# A nanobody against a bacterial phosphoesterase

An arginine flanked by isoleucine and valine stands out on one strand of this bacterial phosphoesterase, in a neighbourhood that mixes charged and hydrophobic side chains.

Target sequence: MKIVVMSDTHLERVTDRFESLCAAYCEGADLVIHLGDWARHSVLNFLERYPLEAVAGNMDDSGIHERLPVKKVIRVRGHRLGIIHGWGSPVGLRHRLMDEFENVEAILFGHTHQALQLVEHGIFWFNPGSVYLGRGERANSLGILNIEDRITGEIVTL

Starting nanobody (VHH): DVQLVESGGGLVQPGGSLRLSCAASGDILRLLLAGWYRQAPGKQRELVATIDYFGTTRYADSVKGRFTISRDNAKNTVYLQMNSLRPEDTAVYYCNALASISREVVDDYWGQGTLVTVSS

Predicted starting complex, target first:
């Protein structure tokens, strides 16, 4: 099971660069996950062409929040994954996010724009980083998860 | 509660055809990804074919050109047309679906399996 994980696109519109990025990485993925901060409905509408599961982020408007939950639990191949954008200071963030879920093996999150992959307190923590820096001017990173008998991850520098 | 029910298995001669069906019932918002897996006696379960919500398909190399996966989103049903069947296609065939069951929950479901036997 191959999952592409994106977060914090912060795009005002779908650009040719974003279309090309999705064609390169999302084609052939079993699932695409977006962890929030889109910023516009047009980006969400575009990603719905893939097998998408997503949450809303802090900077997303009421229209996106109307369509997307703030957190989600995904069960794949017997593994429970919590997905959530995150909020507040990076300090203590993972502790706060632990309280949002029960019995998850992994928590996928965004918000900090900093790619992260580690195991802490028996949880696999994964942040793909932001897809873009600035206002969509520079590509930055995304994540790839492979889920079989265990969860493995890779951060892809764009 | 969500259930996957397979049908269409049976005994068939080499070179024959079968059509498998997998109907999903229960409170389902959307079938995101569906597929067929198979397990021969003493072997690990292997992927046969997948189809996503938009009709994008993938096949194991061993079945390409012989098997066709399709879906009917209105009926929450997935099909596997198996042509040019060979003895090595003999297995229990399992339906699998990744389904959104609420705004906040996506879950993975398996059918009970249907036996396909290819023998003269």
């Amino acid at each position: 099971m191959k999952i592409v994980v994106m977060s914090d696109t912060h795009l005002e519109r779908v650009t040719d660069r974003f279309e090309s990025l999705c064609a390169a990485y999302c084609e052939g993925a079993d699932l695409v996950i977006h962890l929030g901060d889109w910023a516009r409905h047009s980006v969400l509408n575009f990603l719905e062409r893939y097998p998408l599961e997503a949450v809303a982020g802090n900077m997303d408007d009421s229209g996106i929040h109307e369509r997307l939950p703030v957190k989600k639990v995904i069960r794949v191949r017997g593994h429970r994954l919590g997905i959530i954008h995150g909020w507040g200071s990076p300090v203590g963030l993972r502790h706060r996010l632990m309280d949002e879920f029960e019995n998850v093996e992994a928590i996928l999150f965004g918000h900090t724009h900093q790619a992260l992959q580690l195991v802490e307190h028996g949880i696999f923590w994964f942040n793909p980083g932001s897809v873009y820096l600035g206002r969509g001017e520079r590509a930055n990173s995304l994540g790839i998860l492979n889920i079989e008998d265990r969860i493995t991850g890779e951060i892809v520098t764009l | 509660d969500v259930q996957l029910v397979e049908s269409g298995g049976g005994l068939v001669q080499p070179g024959g055809s079968l059509r498998l069906s997998c109907a999903a019932s229960g409170d389902i918002l959307r079938l995101l990804l569906a597929g067929w897996y198979r397990q021969a006696p003493g072997k690990q379960r292997e992927l046969v074919a997948t189809i996503d919500y938009f009709g994008t398909t993938r096949y194991a190399d061993s079945v390409k050109g012989r098997f066709t996966i399709s879906r009917d989103n209105a009926k929450n049903t997935v099909y596997l047309q198996m042509n040019s069947l060979r003895p090595e296609d003999t297995a229990v065939y399992y339906c699998n679906a990744l389904a959104s069951i609420s705004r906040e929950v996506v879950d993975d479901y398996w059918g009970q399996g249907t036996l396909v036997t290819v023998s003269s």

Numbering is sequential along each chain, not by an antibody scheme. Every structure and outcome here is a computed prediction, with no experiment behind it. Each variant is compared with the template, the best design so far.

## p.Leu33Lys and p.Asp107Glu

The starting nanobody has no reliable pose, so neither Leu33 in CDR1 nor Asp107 in CDR3 has known partners. Changing both is predicted to impair binding. The variant also fails to settle, leaving no contacts to interpret.

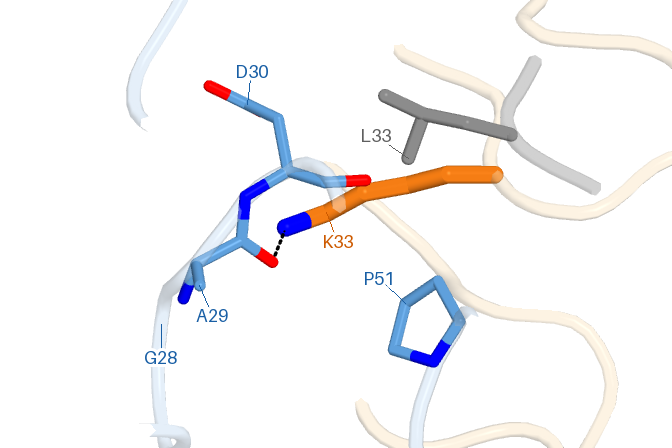
p.Leu33Lys near target Gly28, Ala29, Asp30 and Pro51, with the old side chain gray, the new one orange and the target blue. Each close-up shows one of several predicted models, with close polar atoms joined by dashes; the description keeps to bonds found in a majority of the models.

## p.Glu104Asp

This substitution shortens an acidic CDR3 side chain, as yet without assignable contacts. The variant is inferior by the score, and its placement remains uncertain.

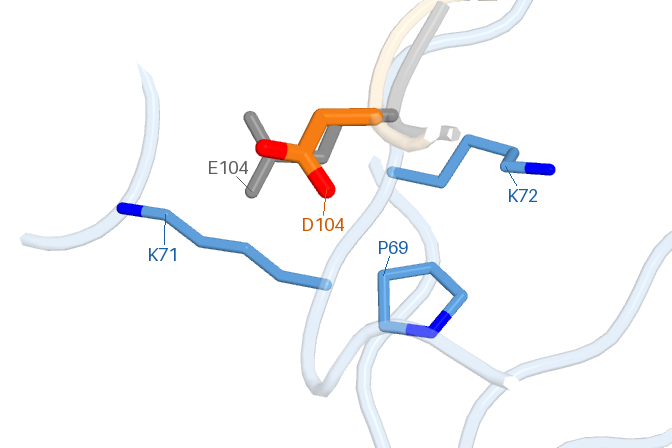
p.Glu104Asp with target Pro69, Lys71 and Lys72.

## p.Val106Thr

Val106 in CDR3, likewise unplaced, trades a methyl for a hydroxyl. This is predicted to improve binding and becomes the template. A credible pose emerges: Thr106 hydrogen-bonds to target Glu53 and Lys72, lies against Glu53 and Ile74, and pairs its backbone with Val73 and Arg75. Threonine probably suits because it keeps valine's strand-favoring branch while satisfying polar neighbours.

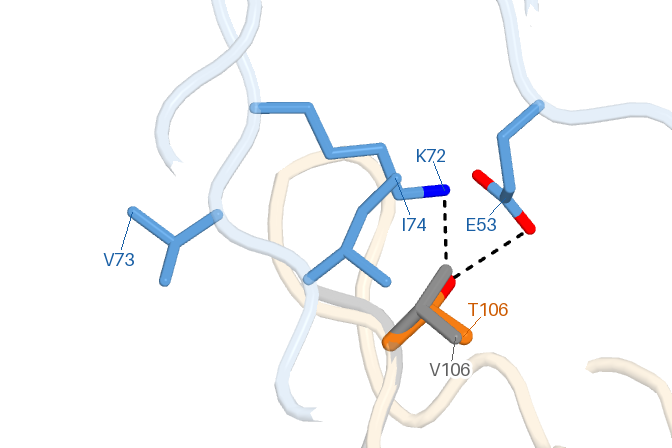
p.Val106Thr with target Glu53, Lys72, Val73 and Ile74.

## p.Glu104Asp on the Thr106 template

Binder Glu104 now shares backbone hydrogen bonding with target Val73. Shortening it is predicted to impair binding, and the pose becomes unreliable. Aspartate has the same backbone groups, so the contacts do not explain this, though it is generally less comfortable in strands.

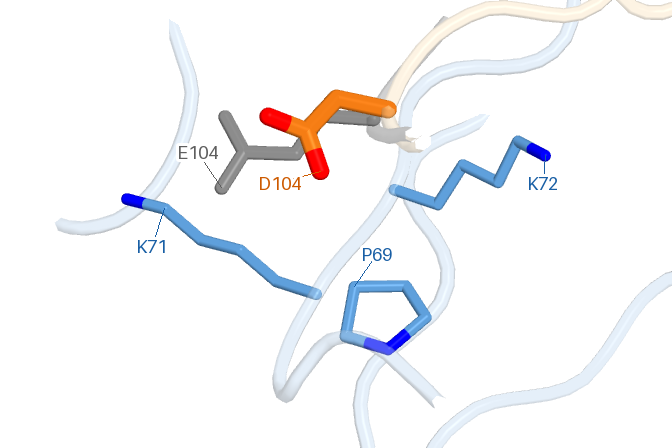
p.Glu104Asp beside target Pro69, Lys71 and Lys72.

## p.Asp107Tyr

Binder Asp107 rests against target Arg75 and forms a salt bridge with it. The tyrosine variant is superior by the score and is carried forward. Tyr107 still lies against Arg75 and hydrogen-bonds to target Arg80, while binder Asp108 moves its salt bridge from Arg77 to Arg75, adding packing and hydrogen bonding there. The gain may come from offering the arginine a ring while a neighbour takes over the charge pairing.

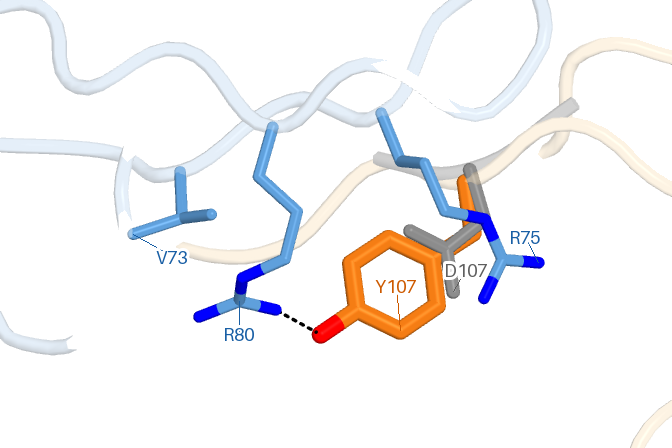
p.Asp107Tyr with target Val73, Arg75 and Arg80.

## p.Glu104Thr

In this template, binder Glu104 touches target Pro69 as well as pairing with Val73. Threonine is predicted to impair binding. The backbone pairing survives, but the Pro69 contact goes, as does the hydrogen bond from binder Arg103's backbone to target Lys72. Threonine favors strands, so the likelier shortfall here is reach.

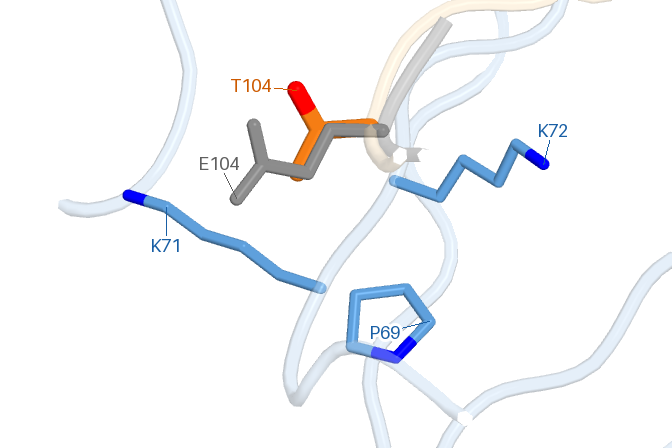
p.Glu104Thr with target Pro69, Lys71 and Lys72.

## p.Asp108Val

Binder Asp108 engages target Arg75 through backbone pairing and a salt bridge, nestles against Arg75 and Val76, and hydrogen-bonds to the backbone of Arg77 and Gly78. With valine, the variant is far inferior by the score and has no dependable pose. A hydrocarbon side chain cannot replace the carboxylate's polar bonds, which plausibly anchor this end of CDR3.

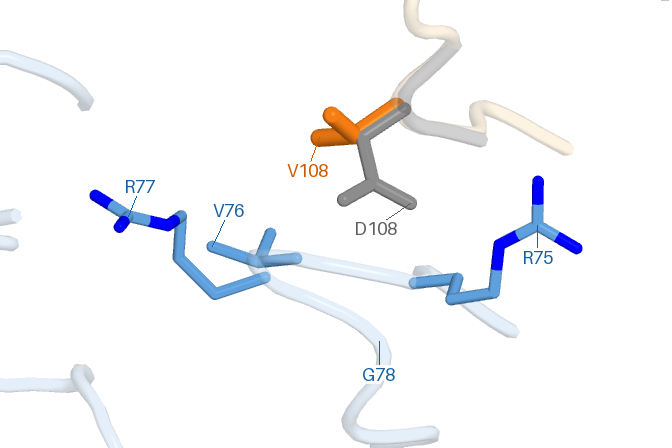
p.Asp108Val, overlaid on the template's pose, with target Arg75, Val76, Arg77 and Gly78.

## p.Leu32Met and p.Val105Gly

Leu32 in CDR1 sits against target Pro51 and Glu53, while Val105 in CDR3 only grazes Lys72 and Val73. Together the substitutions are predicted to impair binding. Met32 keeps only Pro51, and Gly105 remains marginal. Binder Phe54 gains contact with target Tyr50, but Tyr107 loses its bond to Arg80. Poorer packing or a floppier strand could be responsible; the two cannot be separated.

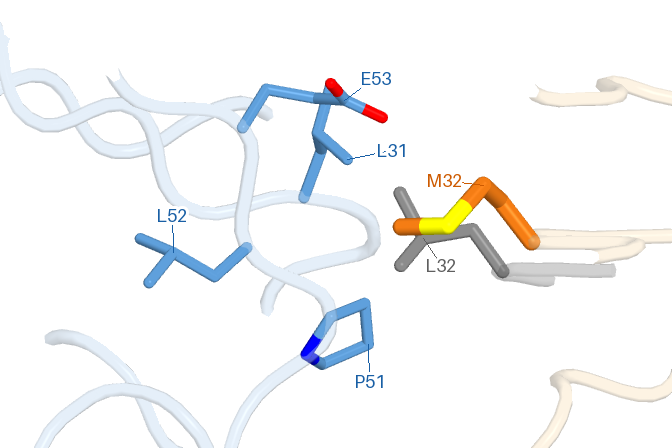
p.Leu32Met with target Leu31, Pro51, Leu52 and Glu53.

## p.Tyr107Phe and p.Asp108Glu

Binder Tyr107 contacts target Arg75 and Arg80, and Asp108 grips the stretch from Arg75 to Gly78. The double variant is superior by the score and becomes the template. Phe107 stays on Arg75 without the Arg80 bond. Glu108 keeps the backbone pairing with Arg75, packs against Val76 and Arg77, hydrogen-bonds to Arg77's backbone and shifts the salt bridge to Arg77. The longer acid may fit better, but neither substitution can be credited alone.

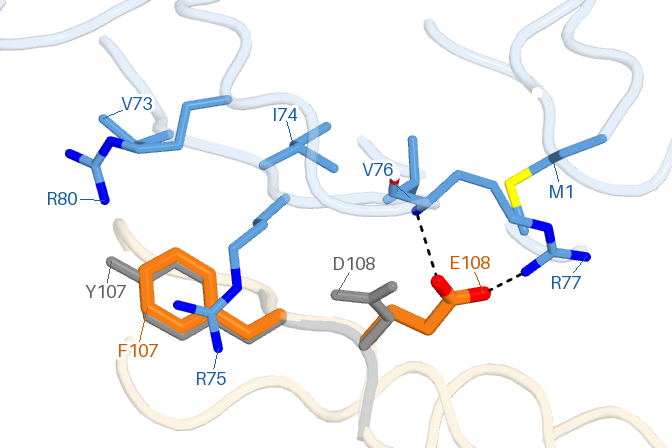
p.Tyr107Phe and p.Asp108Glu with target Met1, Val73, Ile74, Arg75, Val76, Arg77 and Arg80.

## p.Tyr109Lys

Tyr109, at the end of CDR3, only brushes target Arg75. Lysine is predicted to impair binding greatly, and it makes no lasting contact with the target. So small a lost contact hardly explains the drop. Positive charge may be unwelcome near the arginines, or the ring may support the binder's own loop.

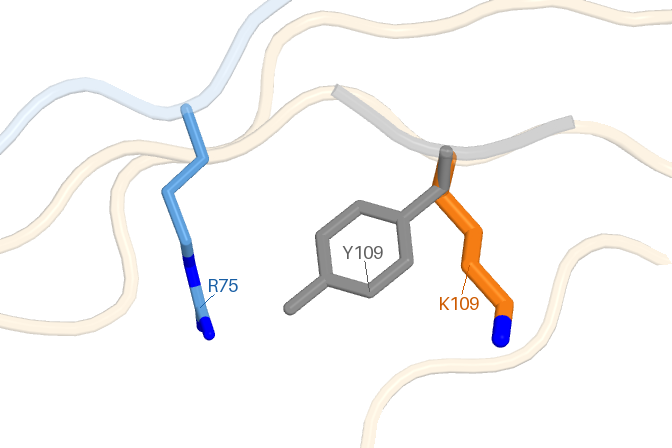
p.Tyr109Lys with target Arg75.

## p.Leu33Lys

Binder Leu33 leans on target Asp30. With lysine alone substituted, the variant is about level by the score, and leucine stays. Lys33 keeps the packing and adds a salt bridge and a hydrogen bond to Asp30's backbone. The cost of stripping water from these groups may cancel the benefit.

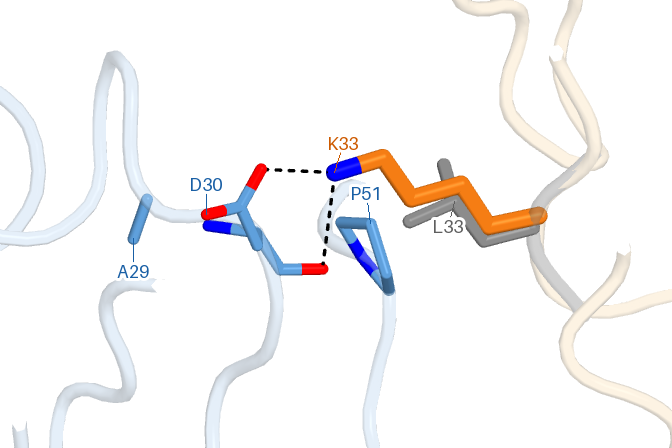
p.Leu33Lys with target Ala29, Asp30 and Pro51.

## p.Glu104Thr and p.Phe107Tyr

Binder Glu104 contacts target Pro69 and Val73, and Phe107 lies on Arg75. This pair of substitutions is inferior by the score. Tyr107 regains the Arg80 bond, while Thr104 keeps its backbone pairing but again loses Pro69. That fits the earlier threonine result, although tyrosine's share is unknown.

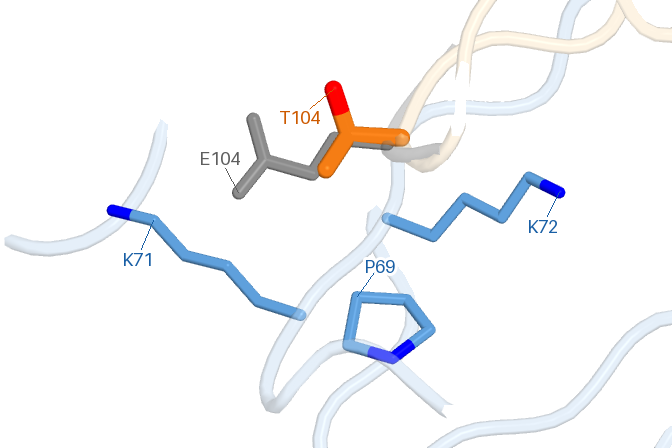
p.Glu104Thr beside target Pro69, Lys71 and Lys72.

## p.Ser100Arg

Ser100 in CDR3 scarcely reaches target Glu53 and Lys72. Arginine is predicted to improve binding and joins the template. Arg100 forms a salt bridge with Glu53 and hydrogen-bonds to the backbone of Leu52, and binder Arg58 gains packing against target Gly28. These gains apparently outweigh the like charge of nearby Lys72.

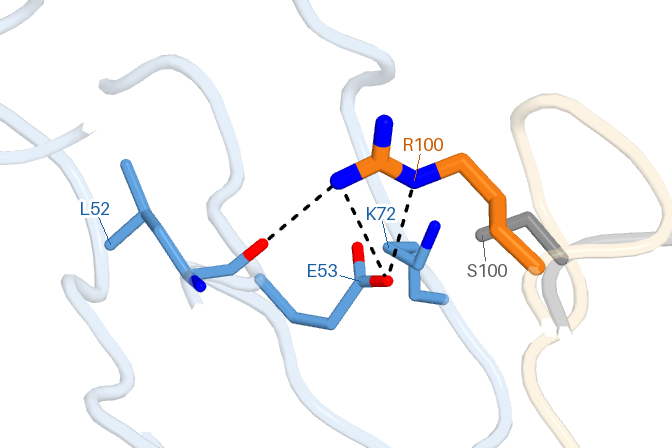
p.Ser100Arg with target Leu52, Glu53 and Lys72.

## p.Phe54Tyr

Phe54 in CDR2 skims the target helix at Glu48 and Arg49. Adding a hydroxyl leaves predicted binding essentially unchanged, so phenylalanine is retained. Tyr54 settles against Arg49, but this contact seems too peripheral to matter.

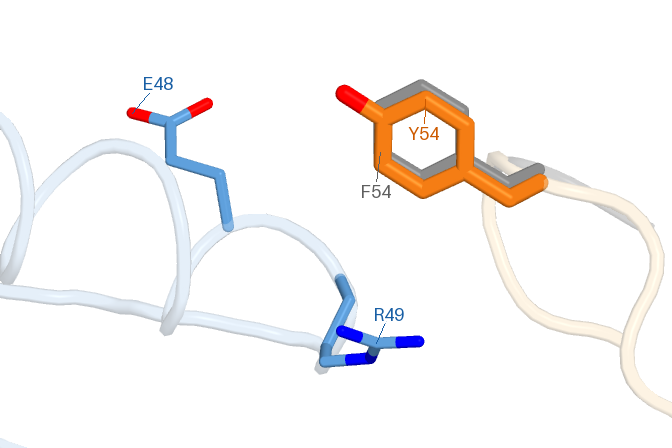
p.Phe54Tyr with target Glu48 and Arg49.

## p.Leu98Asn

Leu98 in CDR3 makes a hydrophobic contact with target Leu31. The asparagine variant is far inferior by the score and can no longer be placed reliably. A shorter, polar side chain is probably a poor partner for that leucine.

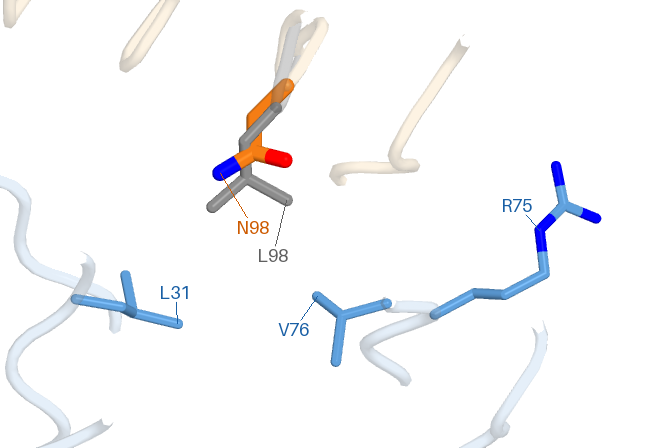
p.Leu98Asn, overlaid on the template's pose, with target Leu31, Arg75 and Val76.

## p.Arg58Pro

Arg58 in CDR2 lies against target Gly28, hydrogen-bonds to its backbone and forms a salt bridge with Asp30. Proline is predicted to impair binding. It holds no persistent contact, presumably because it lacks both the reach and the charge, and it may also strain the binder's backbone.

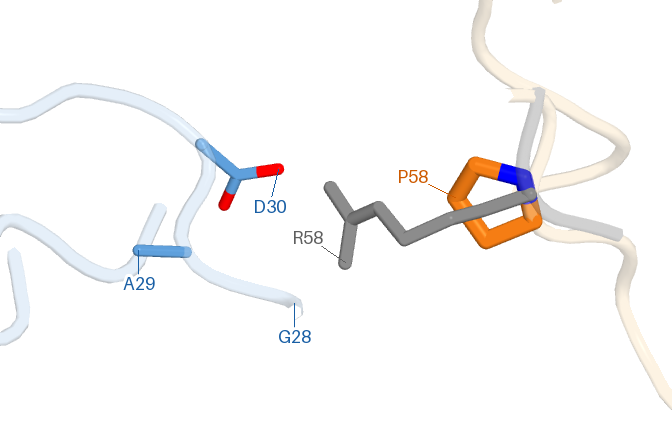
p.Arg58Pro with target Gly28, Ala29 and Asp30.

## p.Glu104Pro

Binder Glu104 now contacts the target only through backbone pairing with Val73. Proline is predicted to impair binding severely, and no clear pose remains. With no amide hydrogen and a constrained backbone, it likely disrupts the strand pairing.

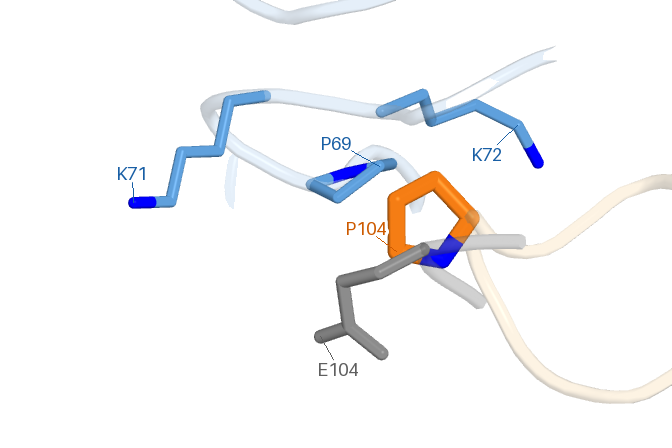
p.Glu104Pro, overlaid on the template's pose, with target Pro69, Lys71 and Lys72.

## p.Leu98Phe and p.Val105Gly

Binder Leu98 rests on target Leu31, and Val105 lightly touches Lys72 and Val73. Replacing both gives a variant far inferior by the score, without a trustworthy pose. Gly105 was compatible with a pose earlier, which casts suspicion on the bulk of Phe98, but neither is isolated here.

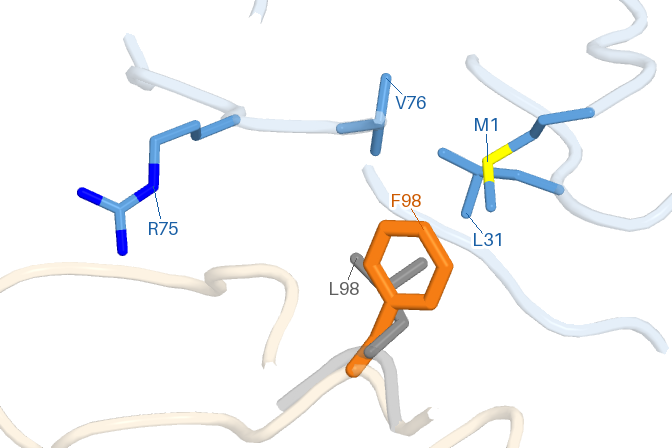
p.Leu98Phe, overlaid on the template's pose, with target Met1, Leu31, Arg75 and Val76.

## What this target wants

The best design carries p.Ser100Arg, p.Val106Thr, p.Asp107Phe and p.Asp108Glu. It is far superior to the start by the score, and its interface is predicted with confidence.

Final sequence: DVQLVESGGGLVQPGGSLRLSCAASGDILRLLLAGWYRQAPGKQRELVATIDYFGTTRYADSVKGRFTISRDNAKNTVYLQMNSLRPEDTAVYYCNALARISREVTFEYWGQGTLVTVSS

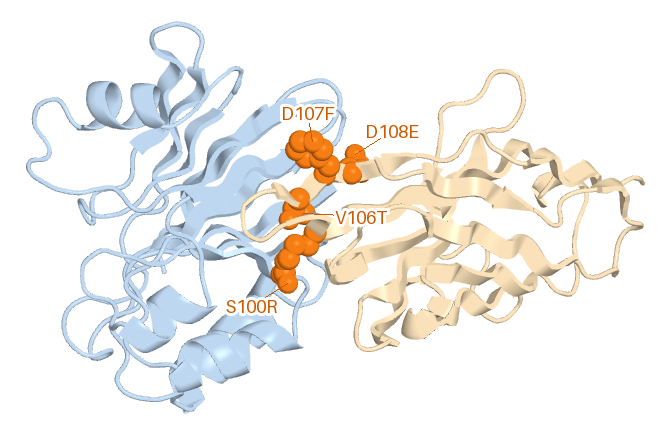
The final complex, with the target pale blue, the binder pale orange and side chains that differ from the start as orange spheres.

The predictions favor a CDR3 that runs alongside the target strand, with the backbones of binder residues 104, 106 and 108 pairing with target Val73 and Arg75. Along it they favor glutamate at 104, threonine at 106 for Glu53 and Lys72, an aromatic ring at 107 against Arg75, and an acid at 108 for Arg75 or Arg77.

Around this core, they favor binder Arg100 reaching Glu53, Leu98 against Leu31, and Arg58 at Gly28 and Asp30. In the final model, binder Leu32 and Asp52 also touch Pro51, Tyr37 hydrogen-bonds to Arg77, and Arg103 bonds to the backbone from Glu66 to Leu68, though none was tested alone. Binder positions 33 and 54 tolerate the alternatives tried.

The predictions disfavor aspartate, threonine or proline at binder position 104, valine at 108, asparagine at 98, proline at 58 and lysine at 109. Glycine at 105, methionine at 32 and phenylalanine at 98 are suspect, but appear only in paired substitutions.